Researcher: The target is a fertility inhibition FinO-like protein from Cyanobacteriota.

Target sequence: MQAKSEITLKFSGELPTATPAANKKVEVSLTDQNGIVFTALINAKSWRKAETNTSEFGDWAGAISGKLGQRTDNGFEVVDAGIQIFQKKAKESKPEEGTAVAEAGAAS

Starting nanobody, numbered sequentially: QVQLQESGGGLVQPGGSLRLSCAASGDISKLYRMGWYRQSPGKQRELVATILRNGGTNHVYSVKGRFTISRENAKNAWYLQMNSLKPEDTGVYYCHAEDDDFRQSWGQGTQVTVSS

In silico complex, binder last:
Amino acid sequence: MQAKSEITLKFSGELPTATPAANKKVEVSLTDQNGIVFTALINAKSWRKAETNTSEFGDWAGAISGKLGQRTDNGFEVVDAGIQIFQKKAKESKPEEGTAVAEAGAAS
Amino acid sequence: QVQLQESGGGLVQPGGSLRLSCAASGDISKLYRMGWYRQSPGKQRELVATILRNGGTNHVYSVKGRFTISRENAKNAWYLQMNSLKPEDTGVYYCHAEDDDFRQSWGQGTQVTVSS
């Protein structure tokens, strides 16, 4: 039997730390509330869209989603990772649909 | 691809200020992203701040309220104003640019030392 591991990392307030990487990707790092560090490669175009959205939306929430990959010293890689930024309503509404299906890194 | 050169680093006491400048060899209005990274001894290079072509800025949490990125397209330069400096801000600061084709350019780095 083979289990399927997926993860969604939610964040707000600021974008995660990012550094340029090869093949038109950015390497993005997030630390969760347990101190576990997740690293992902995100399409640079998707990262640009996320930057633009956080700049334009004002109040926003974000998610990085993908599959759990190899263990690392301080956590895990997230493979086939995607990012999505959602505009929050100013008030009155609190439903967050922060989890989106990660783009499967459909790089053919 | 532009060439980048940092200036303005140095030795400063805690609580002091420095202003870093990044001079570019070409027209920065055509760059998508301009930024600053830093590298402390024994650590990996980390983002400090970015400014996008549309003027949007982003500063990492550890420097918000203390550091401000800005640019002057007419001078082909961008800047990092660093106030309320702490020993933890010590490191080599690199300017960084990304063009529309996702090409990356890095400066050689300028040392910032904050010591009590």
């Amino acid at each position: 039997m083979q289990a399927k591991s997926e993860i969604t990392l939610k964040f707000s307030g600021e974008l995660p730390t990012a550094t340029p990487a090869a093949n038109k990707k950015v390497e993005v790092s997030l630390t969760d509330q347990n101190g576990i560090v997740f690293t992902a490669l995100i399409n640079a175009k998707s990262w640009r869209k996320a930057e633009t959205n956080t700049s334009e939306f004002g109040d926003w929430a974000g998610a990085i989603s993908g599959k759990l990959g190899q263990r690392t010293d301080n956590g895990f890689e997230v493979v086939d990772a995607g990012i999505q930024i959602f505009q929050k309503k100013a008030k009155e509404s609190k439903p967050e649909e922060g989890t989106a299906v990660a783009e499967a890194g459909a790089a053919s | 691809q532009v060439q980048l050169q940092e200036s303005g680093g140095g030795l400063v006491q805690p609580g002091g200020s420095l202003r870093l400048s990044c001079a570019a060899s070409g027209d920065i209005s055509k760059l998508y992203r301009m930024g600053w990274y830093r590298q402390s001894p024994g650590k990996q290079r980390e983002l400090v701040a970015t400014i996008l072509r549309n003027g949007g800025t982003n500063h990492v949490y550890s420097v918000k309220g203390r550091f401000t990125i800005s640019r002057e397209n007419a001078k082909n330069a961008w800047y990092l104003q660093m106030n309320s400096l702490k020993p933890e801000d010590t490191g080599v600061y690199y300017c960084h640019a990304e063009d529309d084709d996702f090409r990356q350019s890095w400066g050689q780095g300028t040392q910032v030392t904050v010591s009590s």

Every structure and every effect on binding here is a computational prediction, not a measurement.

The first round is F to E at position 102. Is that expected to increase affinity?

Modeller: No, a large decrease is expected. The binder's F102, in CDR3, rests against the target's K24, A44, K45 and R48. With glutamate there is no reliable bound arrangement. Those basic neighbours might seem to invite an acid, but their long hydrocarbon stems probably favor a flat ring.

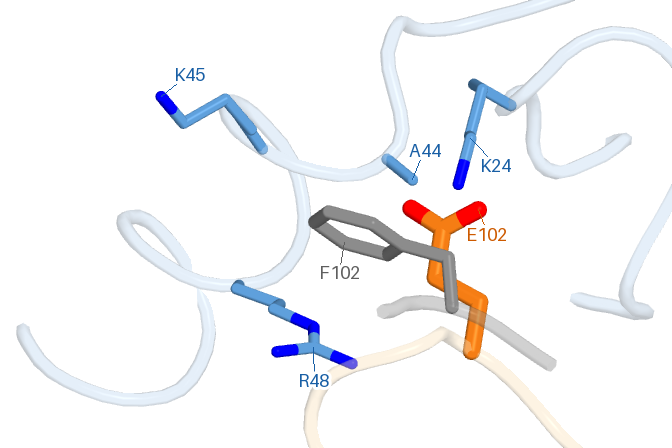
F to E at position 102 beside K24, A44, K45 and R48, with the old side chain gray, the new one orange and target residues blue. In every panel, a dashed line is a polar contact in that particular model; some don't hold up in repeat predictions, and the text doesn't count them.

Researcher: After F to P at position 102, how well does the nanobody bind?

Modeller: Probably far less well, and the complex becomes uncertain. Proline likely cannot cover the surface that phenylalanine does, and it also constrains the CDR3 backbone. The starting design remains the template.

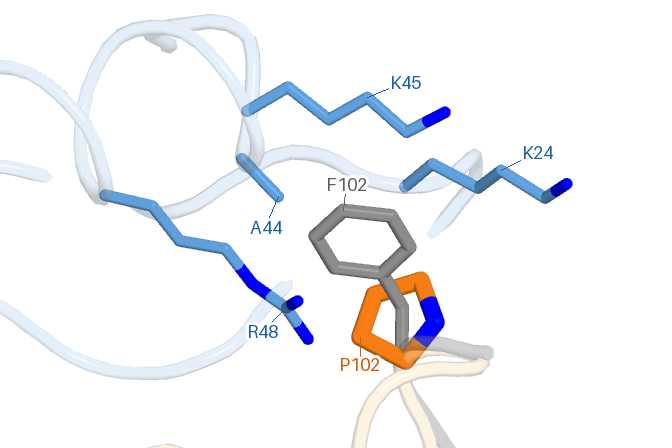
F to P at position 102, with the target's K24, A44, K45 and R48.

Researcher: Would Y to W at position 32 raise or lower binding?

Modeller: Raise it, most likely, so this becomes the template. In CDR1, Y32 lies against the target's R48 and hydrogen-bonds to its backbone. Tryptophan keeps the packing and trades that bond for one to the target's E51. A broader ring with an NH donor plausibly suits an arginine and a glutamate one helical turn apart.

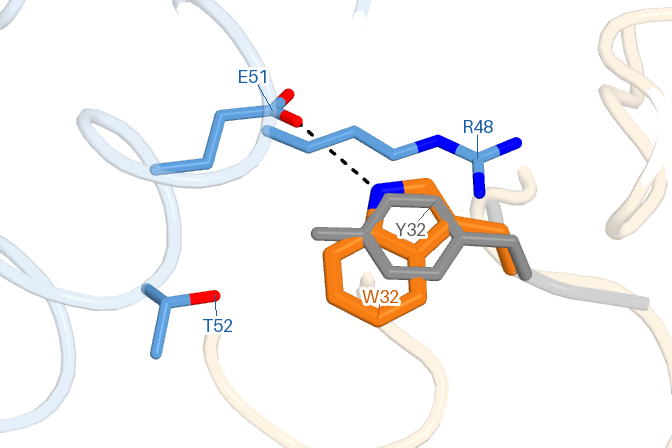
Y to W at position 32, with the target's R48, E51 and T52.

Researcher: I'm tempted to skip R to F at position 33. Would I miss a better binder?

Modeller: No, predicted binding falls sharply. The binder's R33, in CDR1, sits near the like-charged target R48 but forms a salt bridge with E51. Phenylalanine removes the charge and leaves no dependable placement on the target, suggesting that the bridge outweighs any repulsion.

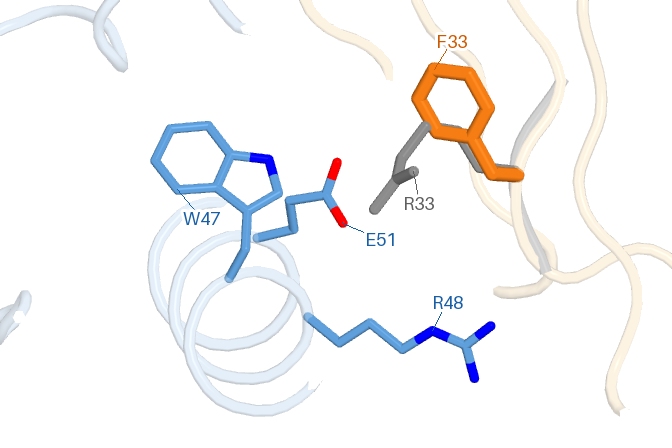
R to F at position 33, laid onto the earlier design's pose, with the target's W47, R48 and E51.

Researcher: Should N to H at position 54 increase affinity?

Modeller: No, it should fall a long way. N54, in CDR2, hydrogen-bonds to the target's S55, whereas histidine only grazes T52 and S55. The bulkier ring probably cannot put a polar atom where the small amide does.

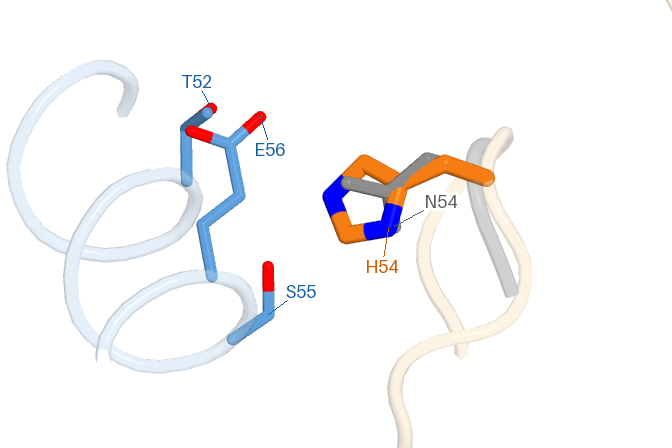
N to H at position 54, with the target's T52, S55 and E56.

Researcher: How does the binder fare after D to T at position 101?

Modeller: It probably binds less well. D101, in CDR3, just brushes the target's K24, and threonine makes no consistent contact. Elsewhere, the binder's R33 is no longer close to R48. These contacts explain little, though losing a negative charge near a basic patch may matter.

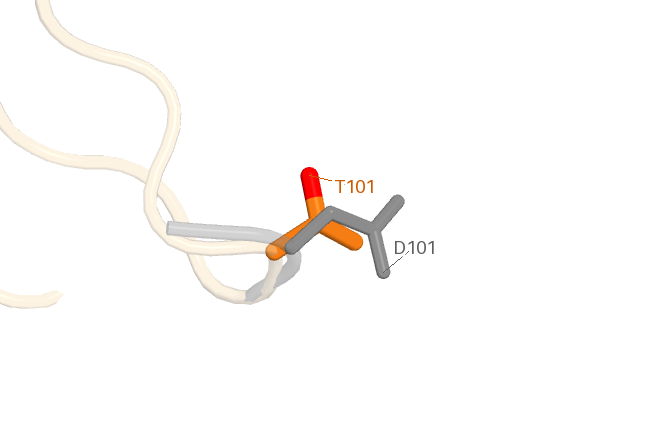
D to T at position 101, with no target residue close enough to be drawn.

Researcher: Which way would L to T at position 52 move binding?

Modeller: Far down, most likely. L52, in CDR2, leans on the target's E51, and the threonine variant has no convincing bound pose. A shorter, more polar side chain probably offers too little cover for the glutamate's hydrocarbon stem.

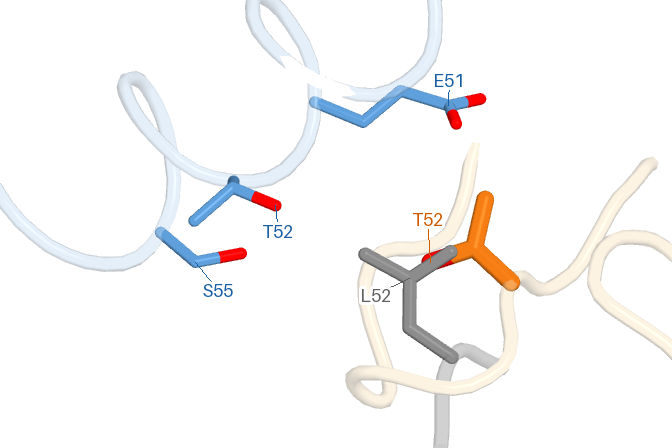
L to T at position 52, with the target's E51, T52 and S55.

Researcher: If I drop W to I at position 32 from the panel, do I lose a better binder?

Modeller: No, a steep decline is predicted, and the binder's placement becomes doubtful. Isoleucine has neither tryptophan's flat face for the target's R48 nor its donor for E51. Hydrophobicity alone seems insufficient here.

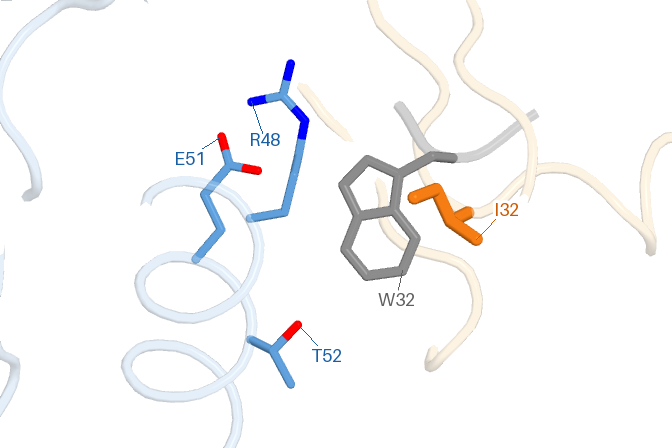
W to I at position 32, with the target's R48, E51 and T52.

Researcher: Is D to M at position 100 expected to increase affinity?

Modeller: No real change is expected, so the template keeps aspartate. This CDR3 residue hydrogen-bonds to the target's R48 through its own backbone, and methionine does the same. That probably explains why such a different side chain is tolerated.

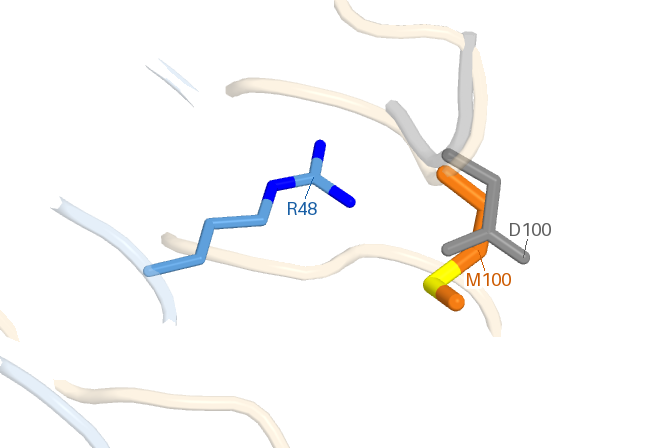
D to M at position 100, with the target's R48.

Researcher: How well does it bind after F to S at position 102?

Modeller: Probably much more weakly, with no trustworthy complex. Serine is tiny and polar, so it would likely leave bare the surface that phenylalanine covers across the target's K24, A44, K45 and R48.

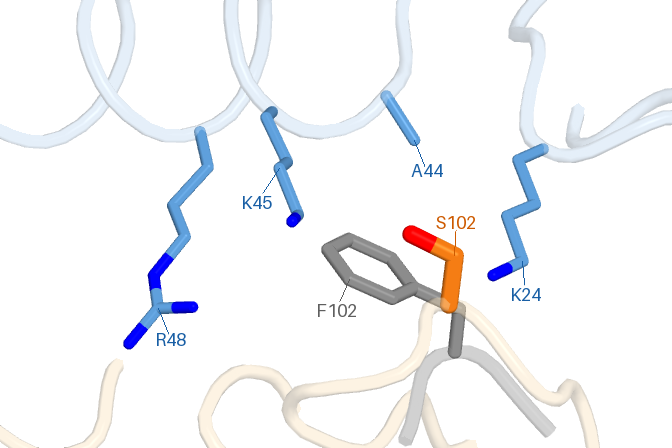
F to S at position 102, with the target's K24, A44, K45 and R48.

Researcher: Would F to Y at position 102 raise or lower binding?

Modeller: Raise it, most likely, and Y102 joins W32 in the template. The ring still lies against the target's K24, A44 and R48, although the K45 contact drops out. The hydroxyl may suit these polar surroundings, but it makes no identified hydrogen bond, so the contacts don't explain the gain.

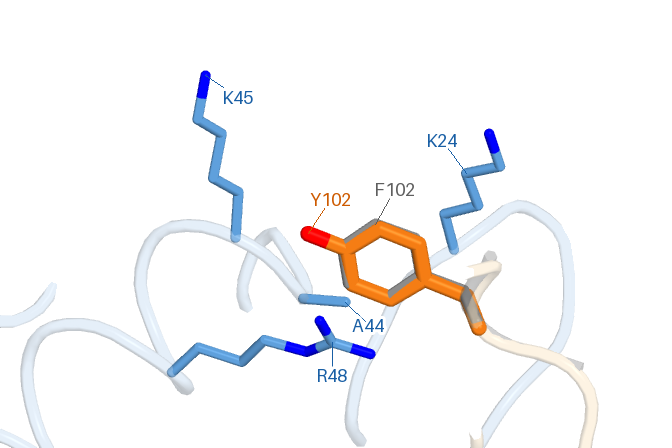
F to Y at position 102, with the target's K24, A44, K45 and R48.

Researcher: Would leaving out L to F at position 52 mean missing an improvement?

Modeller: No, binding is predicted to be far weaker. Leucine's contact with the target's E51 gives way to an uncertain complex. Phenylalanine may be too bulky beside the helix; together with threonine, it suggests that both size and hydrophobicity matter here.

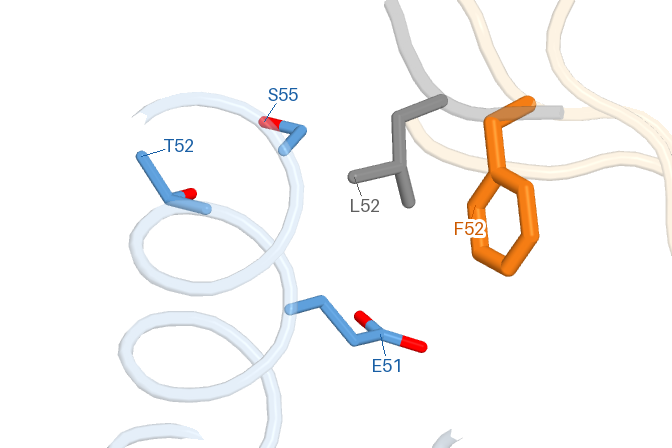
L to F at position 52, with the target's E51, T52 and S55.

Researcher: Do you expect Y to K at position 102 to increase affinity?

Modeller: No, I expect a large decrease. The lysine variant has no well-supported position on the target. It gives up the ring and would bring a positive charge toward the target's K24, K45 and R48, both plausibly harmful.

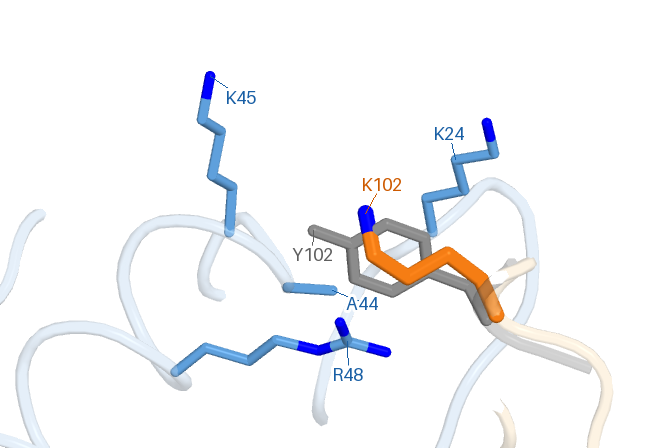
Y to K at position 102, laid onto the earlier design's pose, with the target's K24, A44, K45 and R48.

Researcher: After L to I at position 52, how well does it bind?

Modeller: Probably better, and I52 enters the template. Isoleucine rests on the target's E51 as leucine does. Further along the binder, N58 gains a hydrogen bond to the backbone of the target's L15, and framework Y61 now nestles against E14. The same hydrophobic bulk, branched differently, may seat CDR2 and its neighbours more snugly.

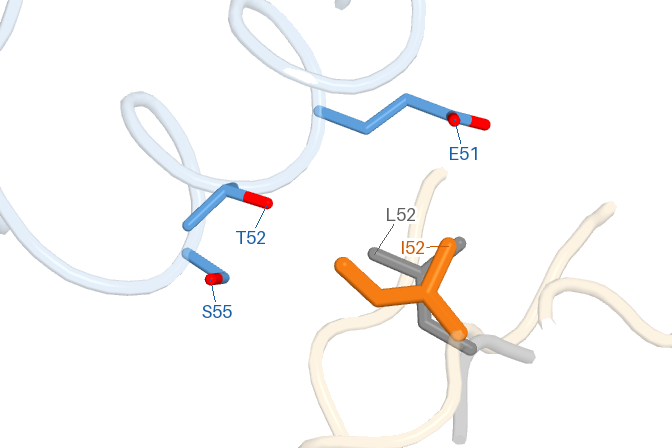
L to I at position 52, with the target's E51, T52 and S55.

Researcher: Would N to L at position 58 strengthen or weaken binding?

Modeller: Weaken it, most likely, so asparagine stays. Leucine at this CDR2 position touches the target's L15 but cannot hydrogen-bond to its backbone. The nonpolar contact apparently doesn't repay the lost bond.

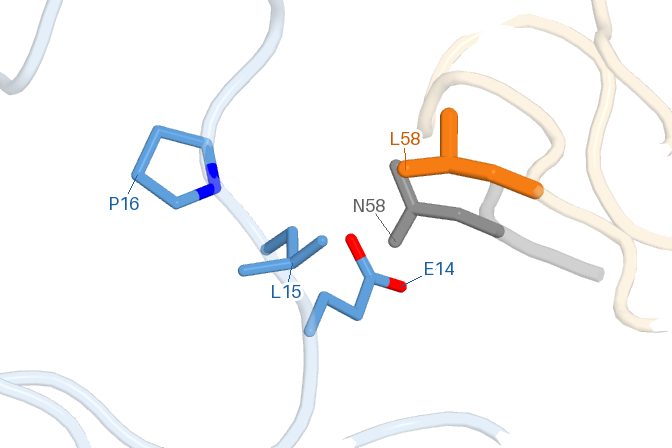
N to L at position 58, with the target's E14, L15 and P16.

Researcher: Suppose I pass over N to T at position 58. Am I missing a better binder?

Modeller: No, predicted binding declines. Threonine loses the bond to the target's L15 and only skims E14. The binder's Y61 also stops packing against E14, while Y102 picks up K45. Threonine is polar but probably lacks the amide's reach and geometry.

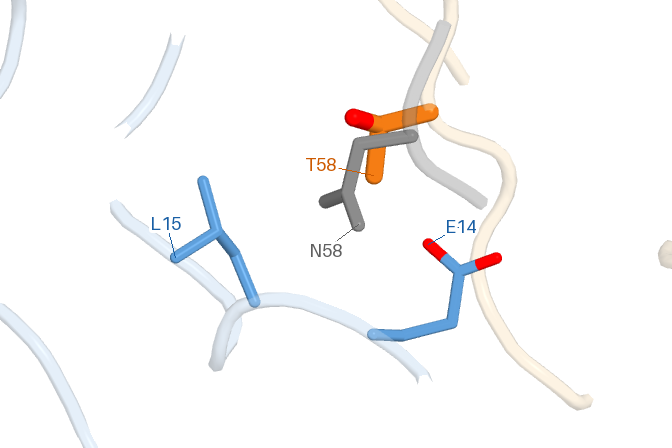
N to T at position 58, with the target's E14 and L15.

Researcher: Is W to Q at position 32 expected to increase affinity?

Modeller: No, a large drop is expected. Glutamine holds neither R48 nor E51 and has no stable target contact. The binder's Y37 and N58 lose their bonds to the backbones of A18 and L15, while Y37 gains contact with P20 and Y102 with K45. The interface seems to shift without an aromatic anchor at 32.

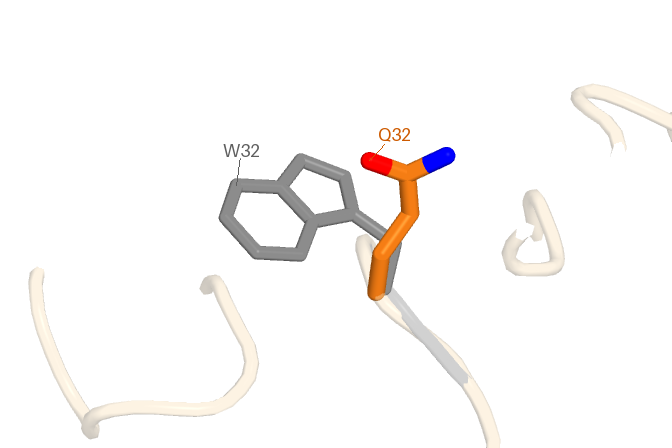
W to Q at position 32, with the old binder laid onto the new pose and no target residue close enough to be drawn.

Researcher: How well does it bind with Y to D at position 102?

Modeller: Probably far less well, and no credible pose emerges. As with glutamate, a charge complementary to the target's K24 and R48 appears unable to replace a ring lying against them and A44.

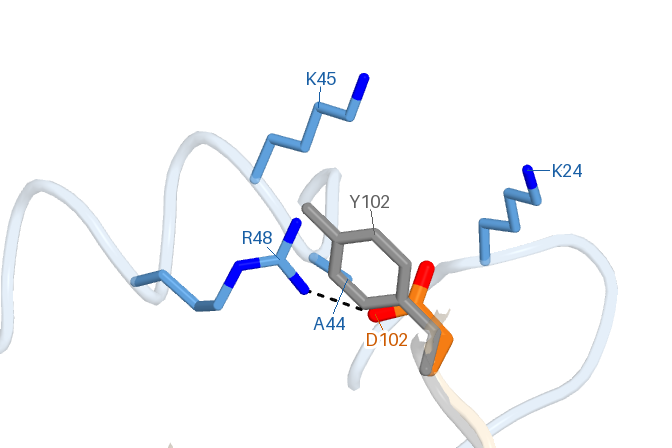
Y to D at position 102, with the target's K24, A44, K45 and R48.

Researcher: Now that the template has I52 and Y102, would D to M at position 100 raise or lower binding?

Modeller: Neither; binding would likely stay about the same. The backbone bond to the target's R48 again survives the mutation, and the template keeps D100.

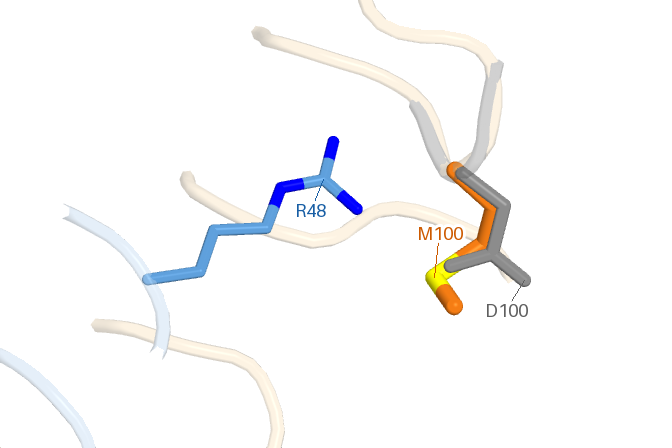
D to M at position 100 in the updated template, with the target's R48.

Researcher: Which design comes out best overall?

Modeller: The one carrying Y to W at position 32, L to I at position 52 and F to Y at position 102. It is predicted to bind far better than the starting nanobody, with a confidently modelled interface.

Its sequence: QVQLQESGGGLVQPGGSLRLSCAASGDISKLWRMGWYRQSPGKQRELVATIIRNGGTNHVYSVKGRFTISRENAKNAWYLQMNSLKPEDTGVYYCHAEDDDYRQSWGQGTQVTVSS

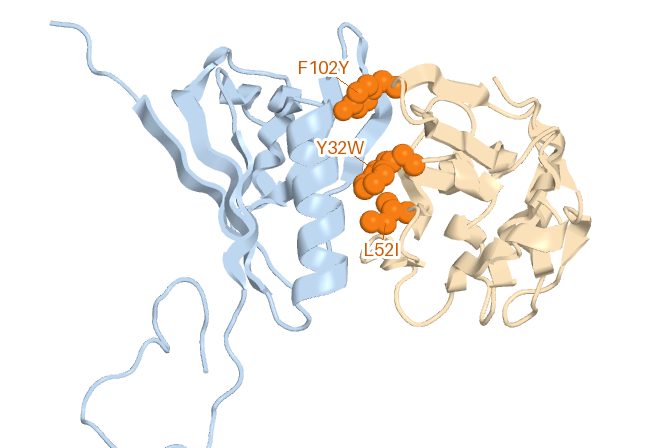
The whole final complex, with the target pale blue, the binder pale orange and side chains that differ from the start as orange spheres.

Researcher: What does this target want from a binder?

Modeller: The predictions favor a close fit around the helix bearing the target's R48 and E51. Aromatic rings at binder positions 32 and 102 flank R48, with tryptophan and tyrosine respectively the best tried. E98 forms a salt bridge with R48, and the backbones of residues 99 and 100 hydrogen-bond to it. The target's E51 takes a salt bridge from R33, a hydrogen bond from W32 and a medium-sized aliphatic neighbour at 52, preferably isoleucine.

They also favor asparagine at 54 and 58, bonding to the target's S55 and L15 backbone, and aspartate over threonine at 101. Position 100 accepts methionine without predicted gain. The binder's Y37, Y61, K64, H96, Q104 and W106 contact the target's stretch from G13 to P20, though no mutation tests them.

On these predictions, avoid non-aromatic residues at 32 and 102, even acids facing the basic patch. Avoid small polar or bulky aromatic side chains at 52, and mutations that sacrifice the salt bridge at 33 or the hydrogen bonds at 54 and 58.